# Refining a minibinder against ribonuclease H

The target is a ribonuclease H from Cyanophyceae, and the binder is a 74-residue miniprotein.

Target sequence: MTSPVVIYTDGACKGNPGPGGWAAILRYGDHTQEISGGAAATTNNRMEMMAAIQALQSLTRPCQVRLHTDSQLLVNTMTRNWKRKANLDLWAELDRLAATHQVEWTWVKGHGSDPWNIRADELAVKAAQAIIQR

Starting design: ERAADVFPAAPVVRAYLRNRGRVWYRYPDGIQVWYVSSIRREGDQVHATLTRYDRALGEDVTVSATFPAEDLEQ

The two are predicted to dock like this:
């Protein structure tokens, strides 16, 4: 019996395009890891997808995953097969990773009270700010 | 199974600390090579900056990772 890996992701971007950041909080049992990164010329949607990609890519074996995001685009595309009009490179990567792991995509309301979503937002914003202040 | 075995940042940092240089780590879709550019400890947390080339995306990906310092101790 294995517990799921619980992931909270978020992306941030100042401008469209502009500097941005992505972040993920990964939890398994009592263990927590935070990851983040940035990009100089990106979009909010790309950062939201990158957060999920990097979180899933970090897993060392196929896992049961509950992934939380406030991106309706991400959740609906992966669960309801919304049409993919842009960022086809990132969608291809997400399809590959979702074939490797068993991912439950869960939408959460942005700006809500979930402390892990709040933390993921903080990290994504901080990563974007770090790009700006280079 | 241990959570640290699922989340490789601490194992990558541990391997770097034992034998400074590039770190090879096996993932479900192949081996990835990590470069550790910085490690900083603040209290009970470790902050590490890790870089790898992502062949699927065709670019370097730099990841800032934060994990409990106890994960470096085996």
């Amino acid at each position: 019996m294995t517990s799921p890996v619980v992931i909270y992701t978020d992306g941030a971007c100042k401008g469209n395009p502009g500097p941005g950041g992505w972040a993920a909080i990964l939890r398994y049992g009592d263990h927590t890891q935070e990851i983040s990164g940035g990009a100089a010329a990106t979009t909010n949607n790309r950062m939201e997808m990158m957060a999920a990609i990097q979180a899933l890519q970090s897993l060392t074996r196929p896992c049961q995953v509950r992934l939380h995001t406030d991106s309706q685009l991400l959740v609906n595309t992966m669960t309801r097969n919304w049409k993919r009009k842009a960022n086809l490179d990132l969608w291809a990567e997400l399809d590959r990773l979702a074939a490797t792991h068993q991912v439950e995509w869960t939408w959460v309301k942005g700006h809500g009270s979930d402390p892990w979503n709040i933390r993921a937002d903080e990290l994504a914003v901080k990563a974007a700010q770090a790009i700006i202040q280079r | 199974e241990r959570a640290a075995d699922v989340f490789p940042a601490a194992p990558v940092v541990r391997a770097y600390l034992r034998n400074r240089g590039r770190v090879w780590y096996r993932y479900p879709d192949g081996i990835q090579v990590w470069y550790v550019s910085s490690i900083r400890r603040e209290g009970d947390q470790v902050h590490a900056t890790l870089t790898r080339y992502d062949r699927a995306l065709g670019e370097d990906v730099t990841v800032s990772a934060t994990f409990p310092a106890e994960d470096l101790e085996q």

The binder's N-terminal loop lies across the target's sheet, with F7 nestled among target V5, L26, R27, Y28, H31, Q33 and L59. Its fourth strand pairs with a target strand, S64 to target S36 and T66 to target E34. Binder R52, D29 and L57 reach the target's helices at Q54, R96 and M50, respectively.

All structures and outcomes here are computed, with no binding experiment behind them. Each candidate adds mutations to the running best and is compared with it.

## Candidate 1

The mutations are P to A at position 8, P to R at 11 and A to K at 56. The modelled interface improves, and this becomes the running best.

Unlike proline, alanine has a backbone NH to donate, and A8 gains a backbone hydrogen bond with target S58. R11 only grazes target T60. K56 keeps the contact with target E93 and reaches target R96, a like charge. The new bond plausibly helps, but no mutation is tested alone.

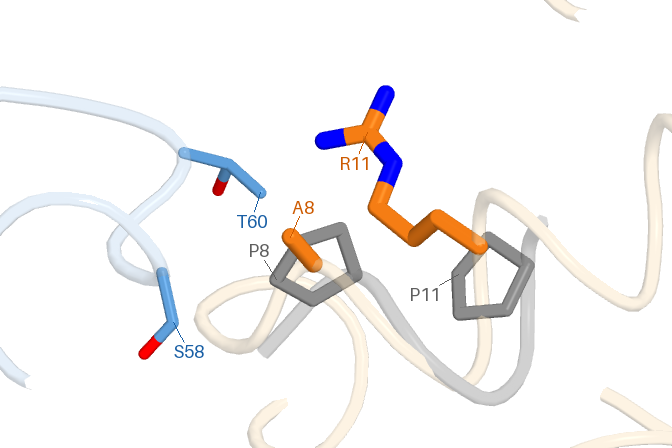
P to A at 8 and P to R at 11 near target S58 and T60, with old side chains gray, new ones orange and target residues blue. Each close-up shows one of several predicted models, with close polar atoms joined by dashes; some don't hold up in repeat predictions, and the text doesn't count them.

## Candidate 2

F to Y at position 7 comes with R to H at 11 and F to H at 67. The candidate ranks far worse.

Y7 hydrogen-bonds to the backbone of target L26 but loses target V5, R27 and Y28. H11 remains peripheral, while H67, on the fourth strand, bonds to target Q33. The new bonds may not repay the lost packing, though any of the mutations could be responsible.

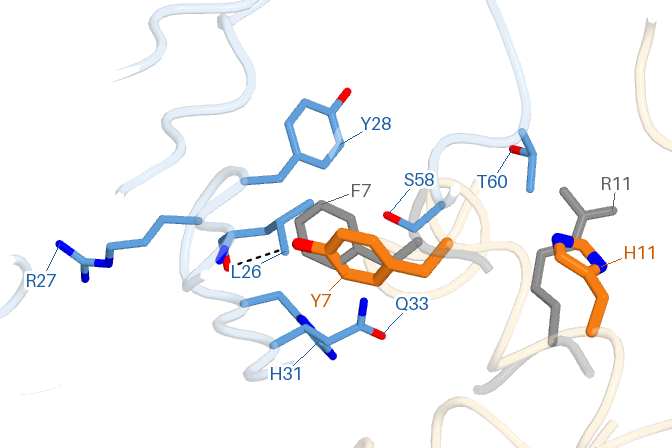
F to Y at 7 and R to H at 11, with target L26, Y28, Q33 and T60.

## Candidate 3

Here F becomes N at position 7, A becomes N at 8, and Y becomes H at 27. The combination is predicted to be deleterious.

N7 touches only target Q33, vacating most of the ring's pocket. N8 keeps the backbone bond with target S58, and H27 gains one to the backbone of target Q57. Replacing a large hydrophobic group with a small polar one is the likeliest cost.

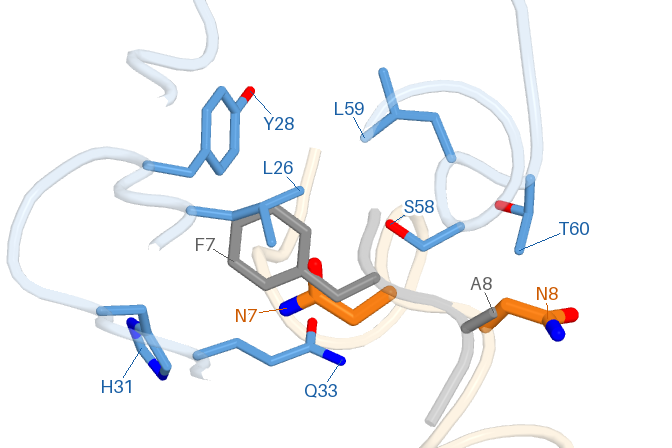
F to N at 7 and A to N at 8, with target L26, Q33 and S58.

## Candidate 4

This candidate carries A to Y at position 3, L to K at 57 and P to S at 68. It ranks far worse.

No reliable binding arrangement emerges, so only the old contacts offer clues. A3 rests against target Y28 and H31, where tyrosine may not fit. L57 lies on target M50 and L90, a hydrophobic patch that may disfavor a charge. P68 only skims the target.

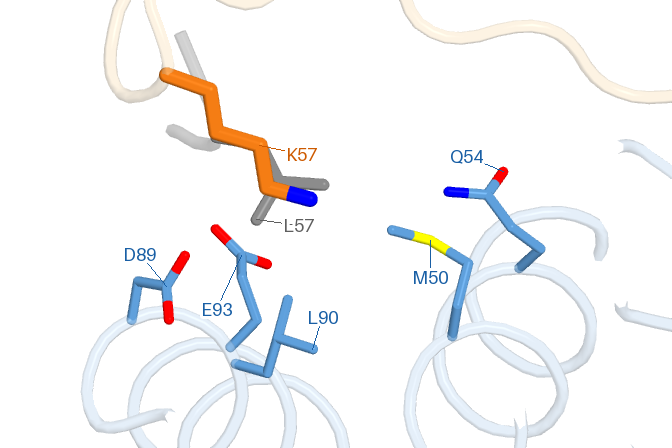
L to K at 57, laid onto the earlier pose near target M50, L90 and E93.

## Candidate 5

A to K at position 4 is paired with T to L at 62. The pair is predicted to be neutral, so the running best stays.

Both sit at the fringe before and after, position 4 near target H31 and position 62 near target W22, S36 and G37. A larger side chain seems to offer little where it hardly meets the target.

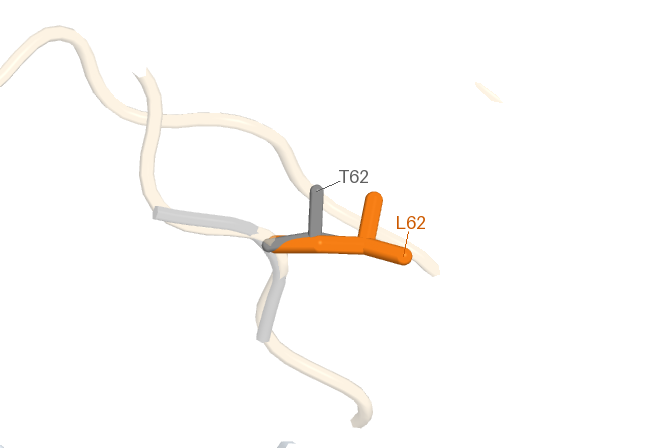
T to L at 62, with no target residue close enough to be drawn.

## Candidate 6

The mutations are Y to R at position 25 and D to F at 29. The ranking is essentially unchanged.

On the binder's first strand, R25 gives up the tyrosine's contact with target T60. F29 trades a salt bridge with target R96 for packing against target Q57, L97 and T100. Gains and losses may cancel here.

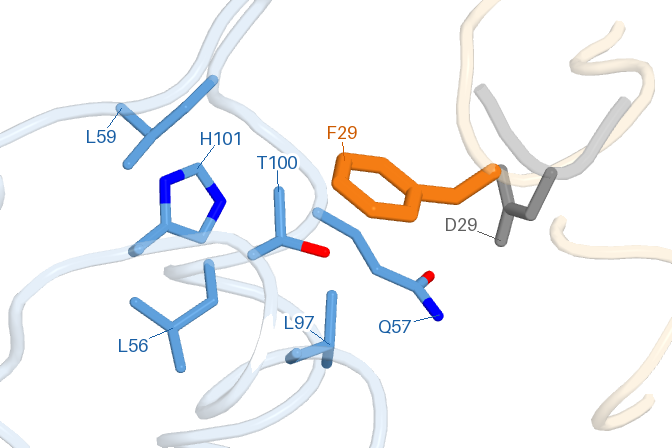
D to F at 29 near target Q57, L97 and T100, with the old binder laid onto the new pose.

## Candidate 7

D to E at position 54 joins T to L at 66 and D to Y at 71. The modelled interface deteriorates.

E54 bonds to target Q57 but stays near the like charge of target E93. L66 keeps its backbone pairing with target E34. Y71 swaps a hydrogen bond to target H31 for packing on it and a bond to the backbone of target T32. Binder F7 loses target V5, but the contacts do not clearly explain the decline.

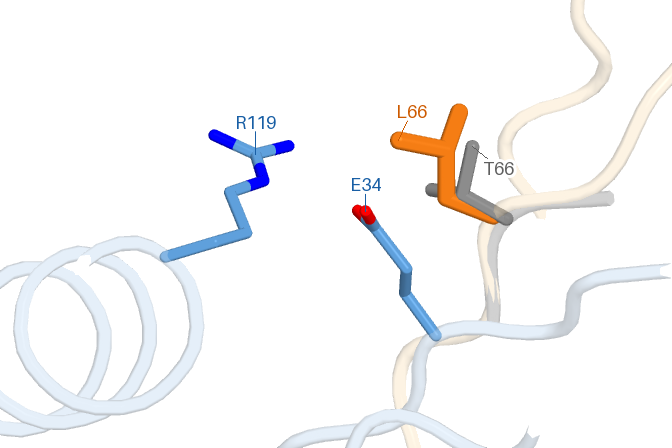
T to L at 66, beside target E34 and R119.

## Candidate 8

Next come R to Y at position 52, S to P at 64 and D to E at 71. The prediction is strongly deleterious.

The binder finds no dependable placement. Proline lacks the backbone NH used in strand pairing, so it probably disrupts the link to target S36. The bonds from binder R52 to target Q54 and Q57, and from binder D71 to target H31, are also at risk.

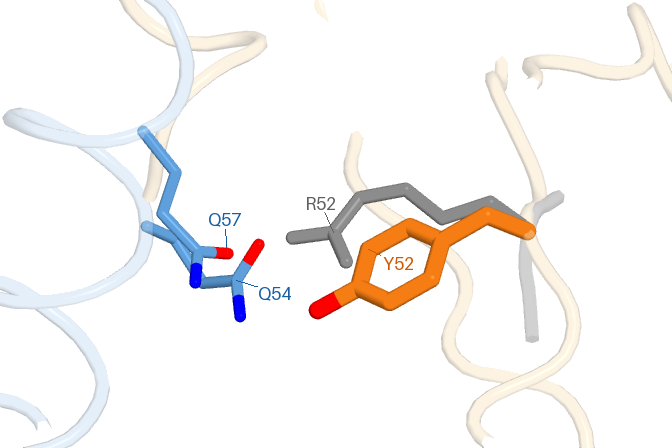
R to Y at 52, laid onto the earlier pose near target Q54 and Q57.

## Candidate 9

F to Y at position 7 returns, with Y to T at 27 and R to L at 52. The candidate ranks about level with the running best.

Y7 bonds to the backbones of target L26 and Y28. T27 falls out of contact, and L52 loses the bonds to target Q54 and Q57. Tyrosine can evidently be tolerated at 7, which suggests that candidate 2's decline involves its other mutations.

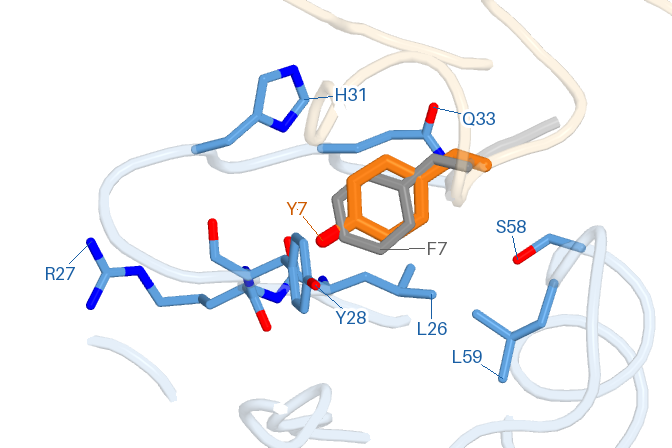
F to Y at 7, among target L26, Y28, H31, Q33 and L59.

## Candidate 10

Y to R at position 25 now accompanies P to R at 28. The effect is predicted to be neutral.

R25 again leaves target T60. R28 holds target P62 but not T100, and binder D29 loses its salt bridge with target R96. As in candidate 6, that bridge appears dispensable.

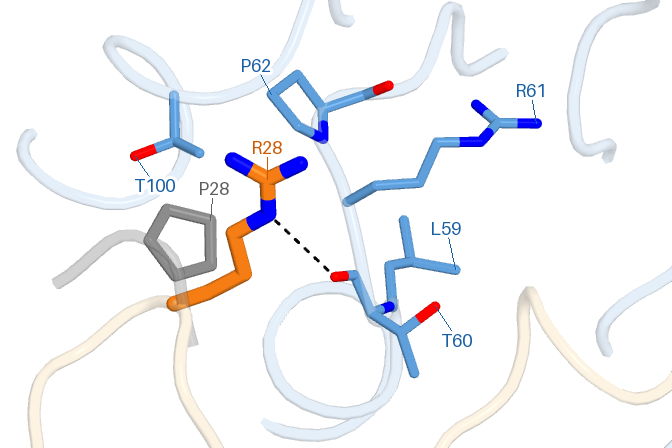
P to R at 28, near target T60, P62 and T100.

## Candidate 11

The mutations are Y to R at position 25, E to T at 59 and A to G at 65. The modelled interface neither improves nor deteriorates.

R25 has no lasting contact, while T59 and G65 only brush the target from the fourth strand. The binder shifts, gaining a salt bridge from K56 to target E93 but losing the packing of A8 against target S58. The rearrangement looks like an even trade.

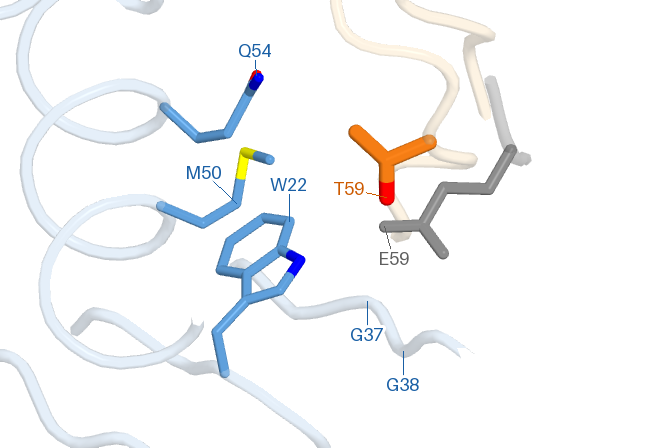
E to T at 59 near target W22, M50 and Q54, with the old binder laid onto the new pose.

## Candidate 12

V to D at position 23 is combined with Y to R at 25. This candidate ranks far worse.

No credible complex is predicted. Because R25 appears in three neutral candidates, suspicion falls on D23. V23 has no steady contact with the target, so the charge may instead disturb the binder's own fold, where valine suits a strand much better than aspartate.

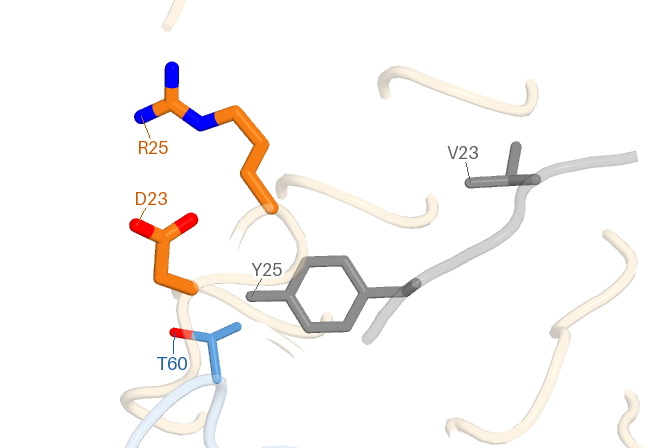
V to D at 23 and Y to R at 25, laid onto the earlier pose near target T60.

## Candidate 13

A becomes I at position 3, and Y becomes D at 27. The pair is predicted to be deleterious.

I3 meets target Y28 and H31 just as alanine does. D27 loses the tyrosine's faint contact with target Q57 and L59, and neighboring binder P28 slips off target P62. These small changes leave the decline largely unexplained.

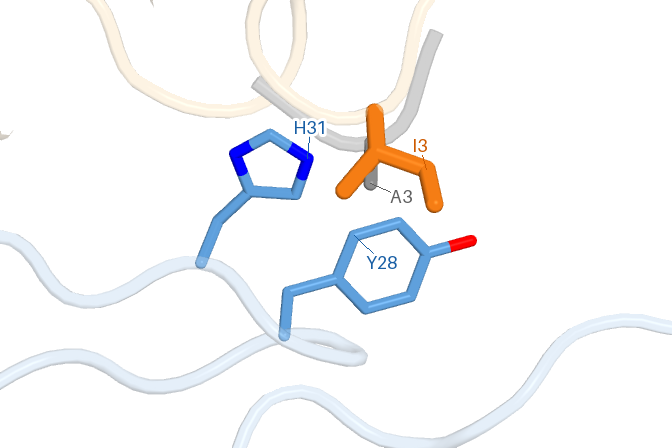
A to I at 3, against target Y28 and H31.

## Candidate 14

This candidate has V to Y at position 6, K to E at 56 and V to R at 63. It ranks worse.

Y6 reaches target R61 and C63 but loses a backbone bond to target T60. E56 puts a negative charge against target E93. R63 leaves target I35 and bonds to target Q54, which binder R52 releases. Charge repulsion and lost hydrophobic packing are both plausible causes.

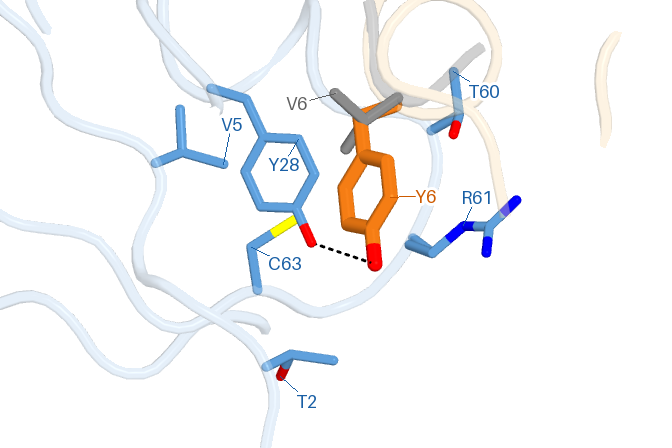
V to Y at 6, with target Y28, T60, R61 and C63.

## Candidate 15

D to N at position 60 comes with S to K at 64. The pair is predicted to be beneficial and is carried forward as the running best.

N60 edges toward target S36 and G37. K64 pairs its backbone with target E34 instead of S36, so the strand has slid by two residues. Binder T62 now pairs with target S36, and binder V61 covers target W22 and I35. Binder A8 loses its bond with target S58. The new register probably fits better, perhaps aided by lysine lying near a glutamate, though neither mutation is isolated.

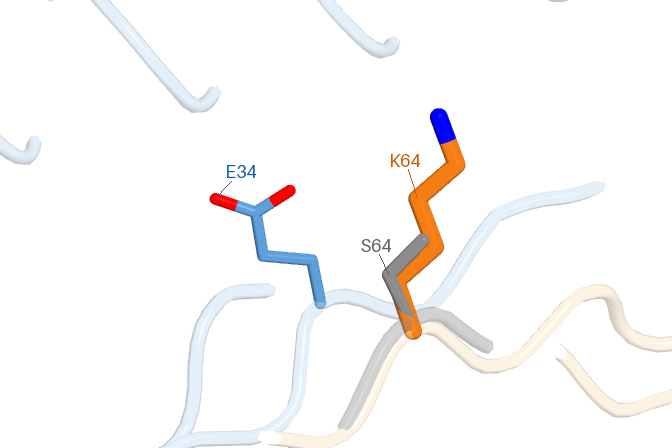
S to K at 64 beside target E34, with the old binder laid onto the new pose.

## Candidate 16

The mutations are A to P at position 3, V to N at 6 and V to A at 61. The modelled interface deteriorates sharply.

P3 retains target Y28 and H31. N6 keeps the backbone bonds to target T60 and adds a bond to target R61, but leaves target Y28. A61 still touches target W22 yet falls short of I35 and Q54. Losing both valines' hydrophobic bulk is a likely cause.

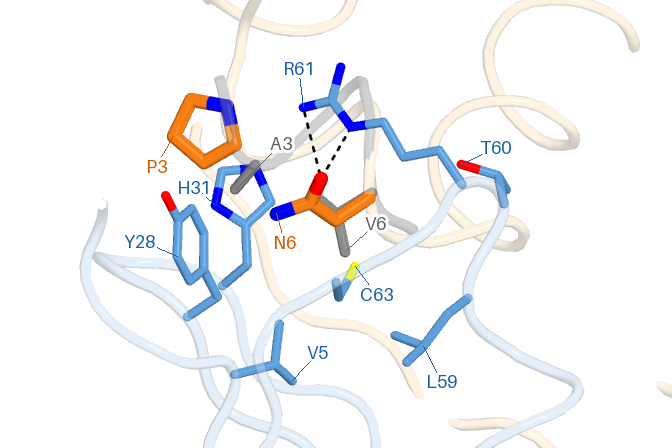
A to P at 3 and V to N at 6, with target Y28, H31, T60 and R61.

## Candidate 17

Q to F at position 32 joins R to F at 52 and F to Y at 67. The result ranks worse.

Neither new phenylalanine settles against the target, and the arginine's bonds to target Q54 vanish. Y67 stays on target H31 and bonds to target Q33. Leucine at 52 was tolerated before the strand slid, so the lost bonds may not be the whole explanation.

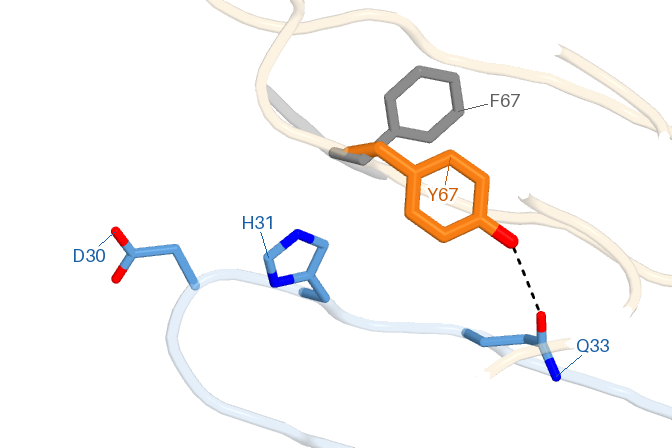
F to Y at 67, near target D30, H31 and Q33.

## Candidate 18

Here F becomes I at position 7, A becomes G at 8, and R becomes W at 52. The set is predicted to be strongly deleterious.

The binder shifts, and I7 retains only target L26 and Q33. G8 makes little contact and may loosen the first helix. W52 leans on target Q57 instead of bonding to target Q54. Together with candidate 3, this suggests that position 7 needs an aromatic ring, beyond mere hydrophobicity.

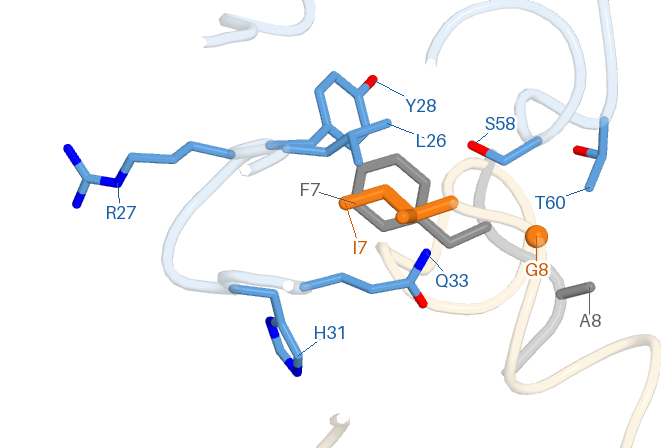
F to I at 7 and A to G at 8, with target L26, Y28, Q33 and S58.

## Candidate 19

E to I at position 1 comes with L to Y at 57 and T to V at 62. The ranking holds roughly steady.

I1 exchanges a salt bridge with target R61 for wider packing that takes in target T2 and Y28. Y57 keeps target M50 and trades E93 for I53. V62 preserves the backbone pairing with target S36. These substitutions seem interchangeable with the originals, at least as a set.

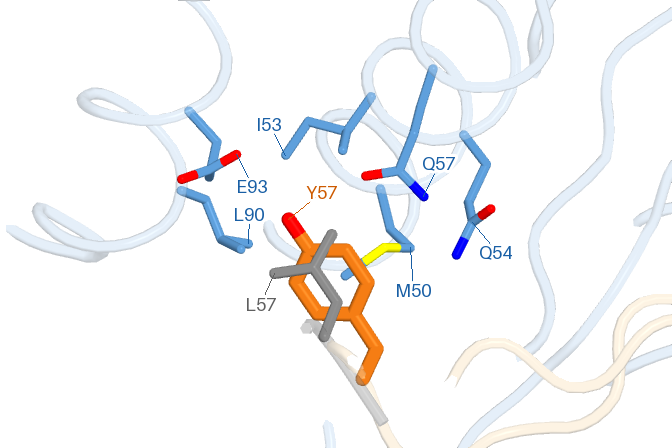
L to Y at 57, near target M50, I53 and E93.

## What this target wants

The overall best is candidate 15, which ranks far better than the start in a confidently predicted complex. It carries P to A at 8, P to R at 11, A to K at 56, D to N at 60 and S to K at 64.

Final design: ERAADVFAAARVVRAYLRNRGRVWYRYPDGIQVWYVSSIRREGDQVHATLTRYDRKLGENVTVKATFPAEDLEQ

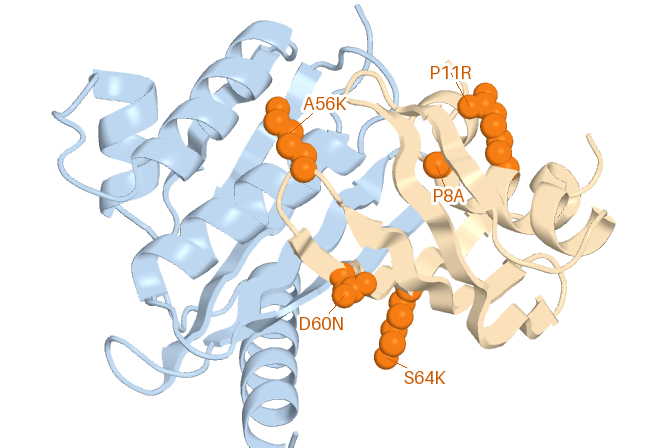
The final complex, with the target pale blue, the binder pale orange and the changed side chains as orange spheres.

The predictions favor an aromatic ring at binder position 7, in the pocket around target L26, Y28 and L59. Beside it, they favor keeping A3 and V6 against target Y28, with the loop's backbone bonded to target T60.

They also favor an unbroken strand pairing, from binder positions 62, 64 and 66 to target S36, E34 and T32, with valines at 61 and 63 covering target I35. Along the target's helices, the preferred binder has leucine or tyrosine at 57 on target M50, lysine at 56 bridging to target E93, and arginine at 52 bonding to target Q54.

Since mutations come in groups, the warnings are inferences. The predictions argue against non-aromatic residues at binder position 7, proline in the pairing strand, aromatics at 52, a shorter side chain at 61, a negative charge facing target E93, and charges replacing the hydrophobic residues at 23, 57 or 63.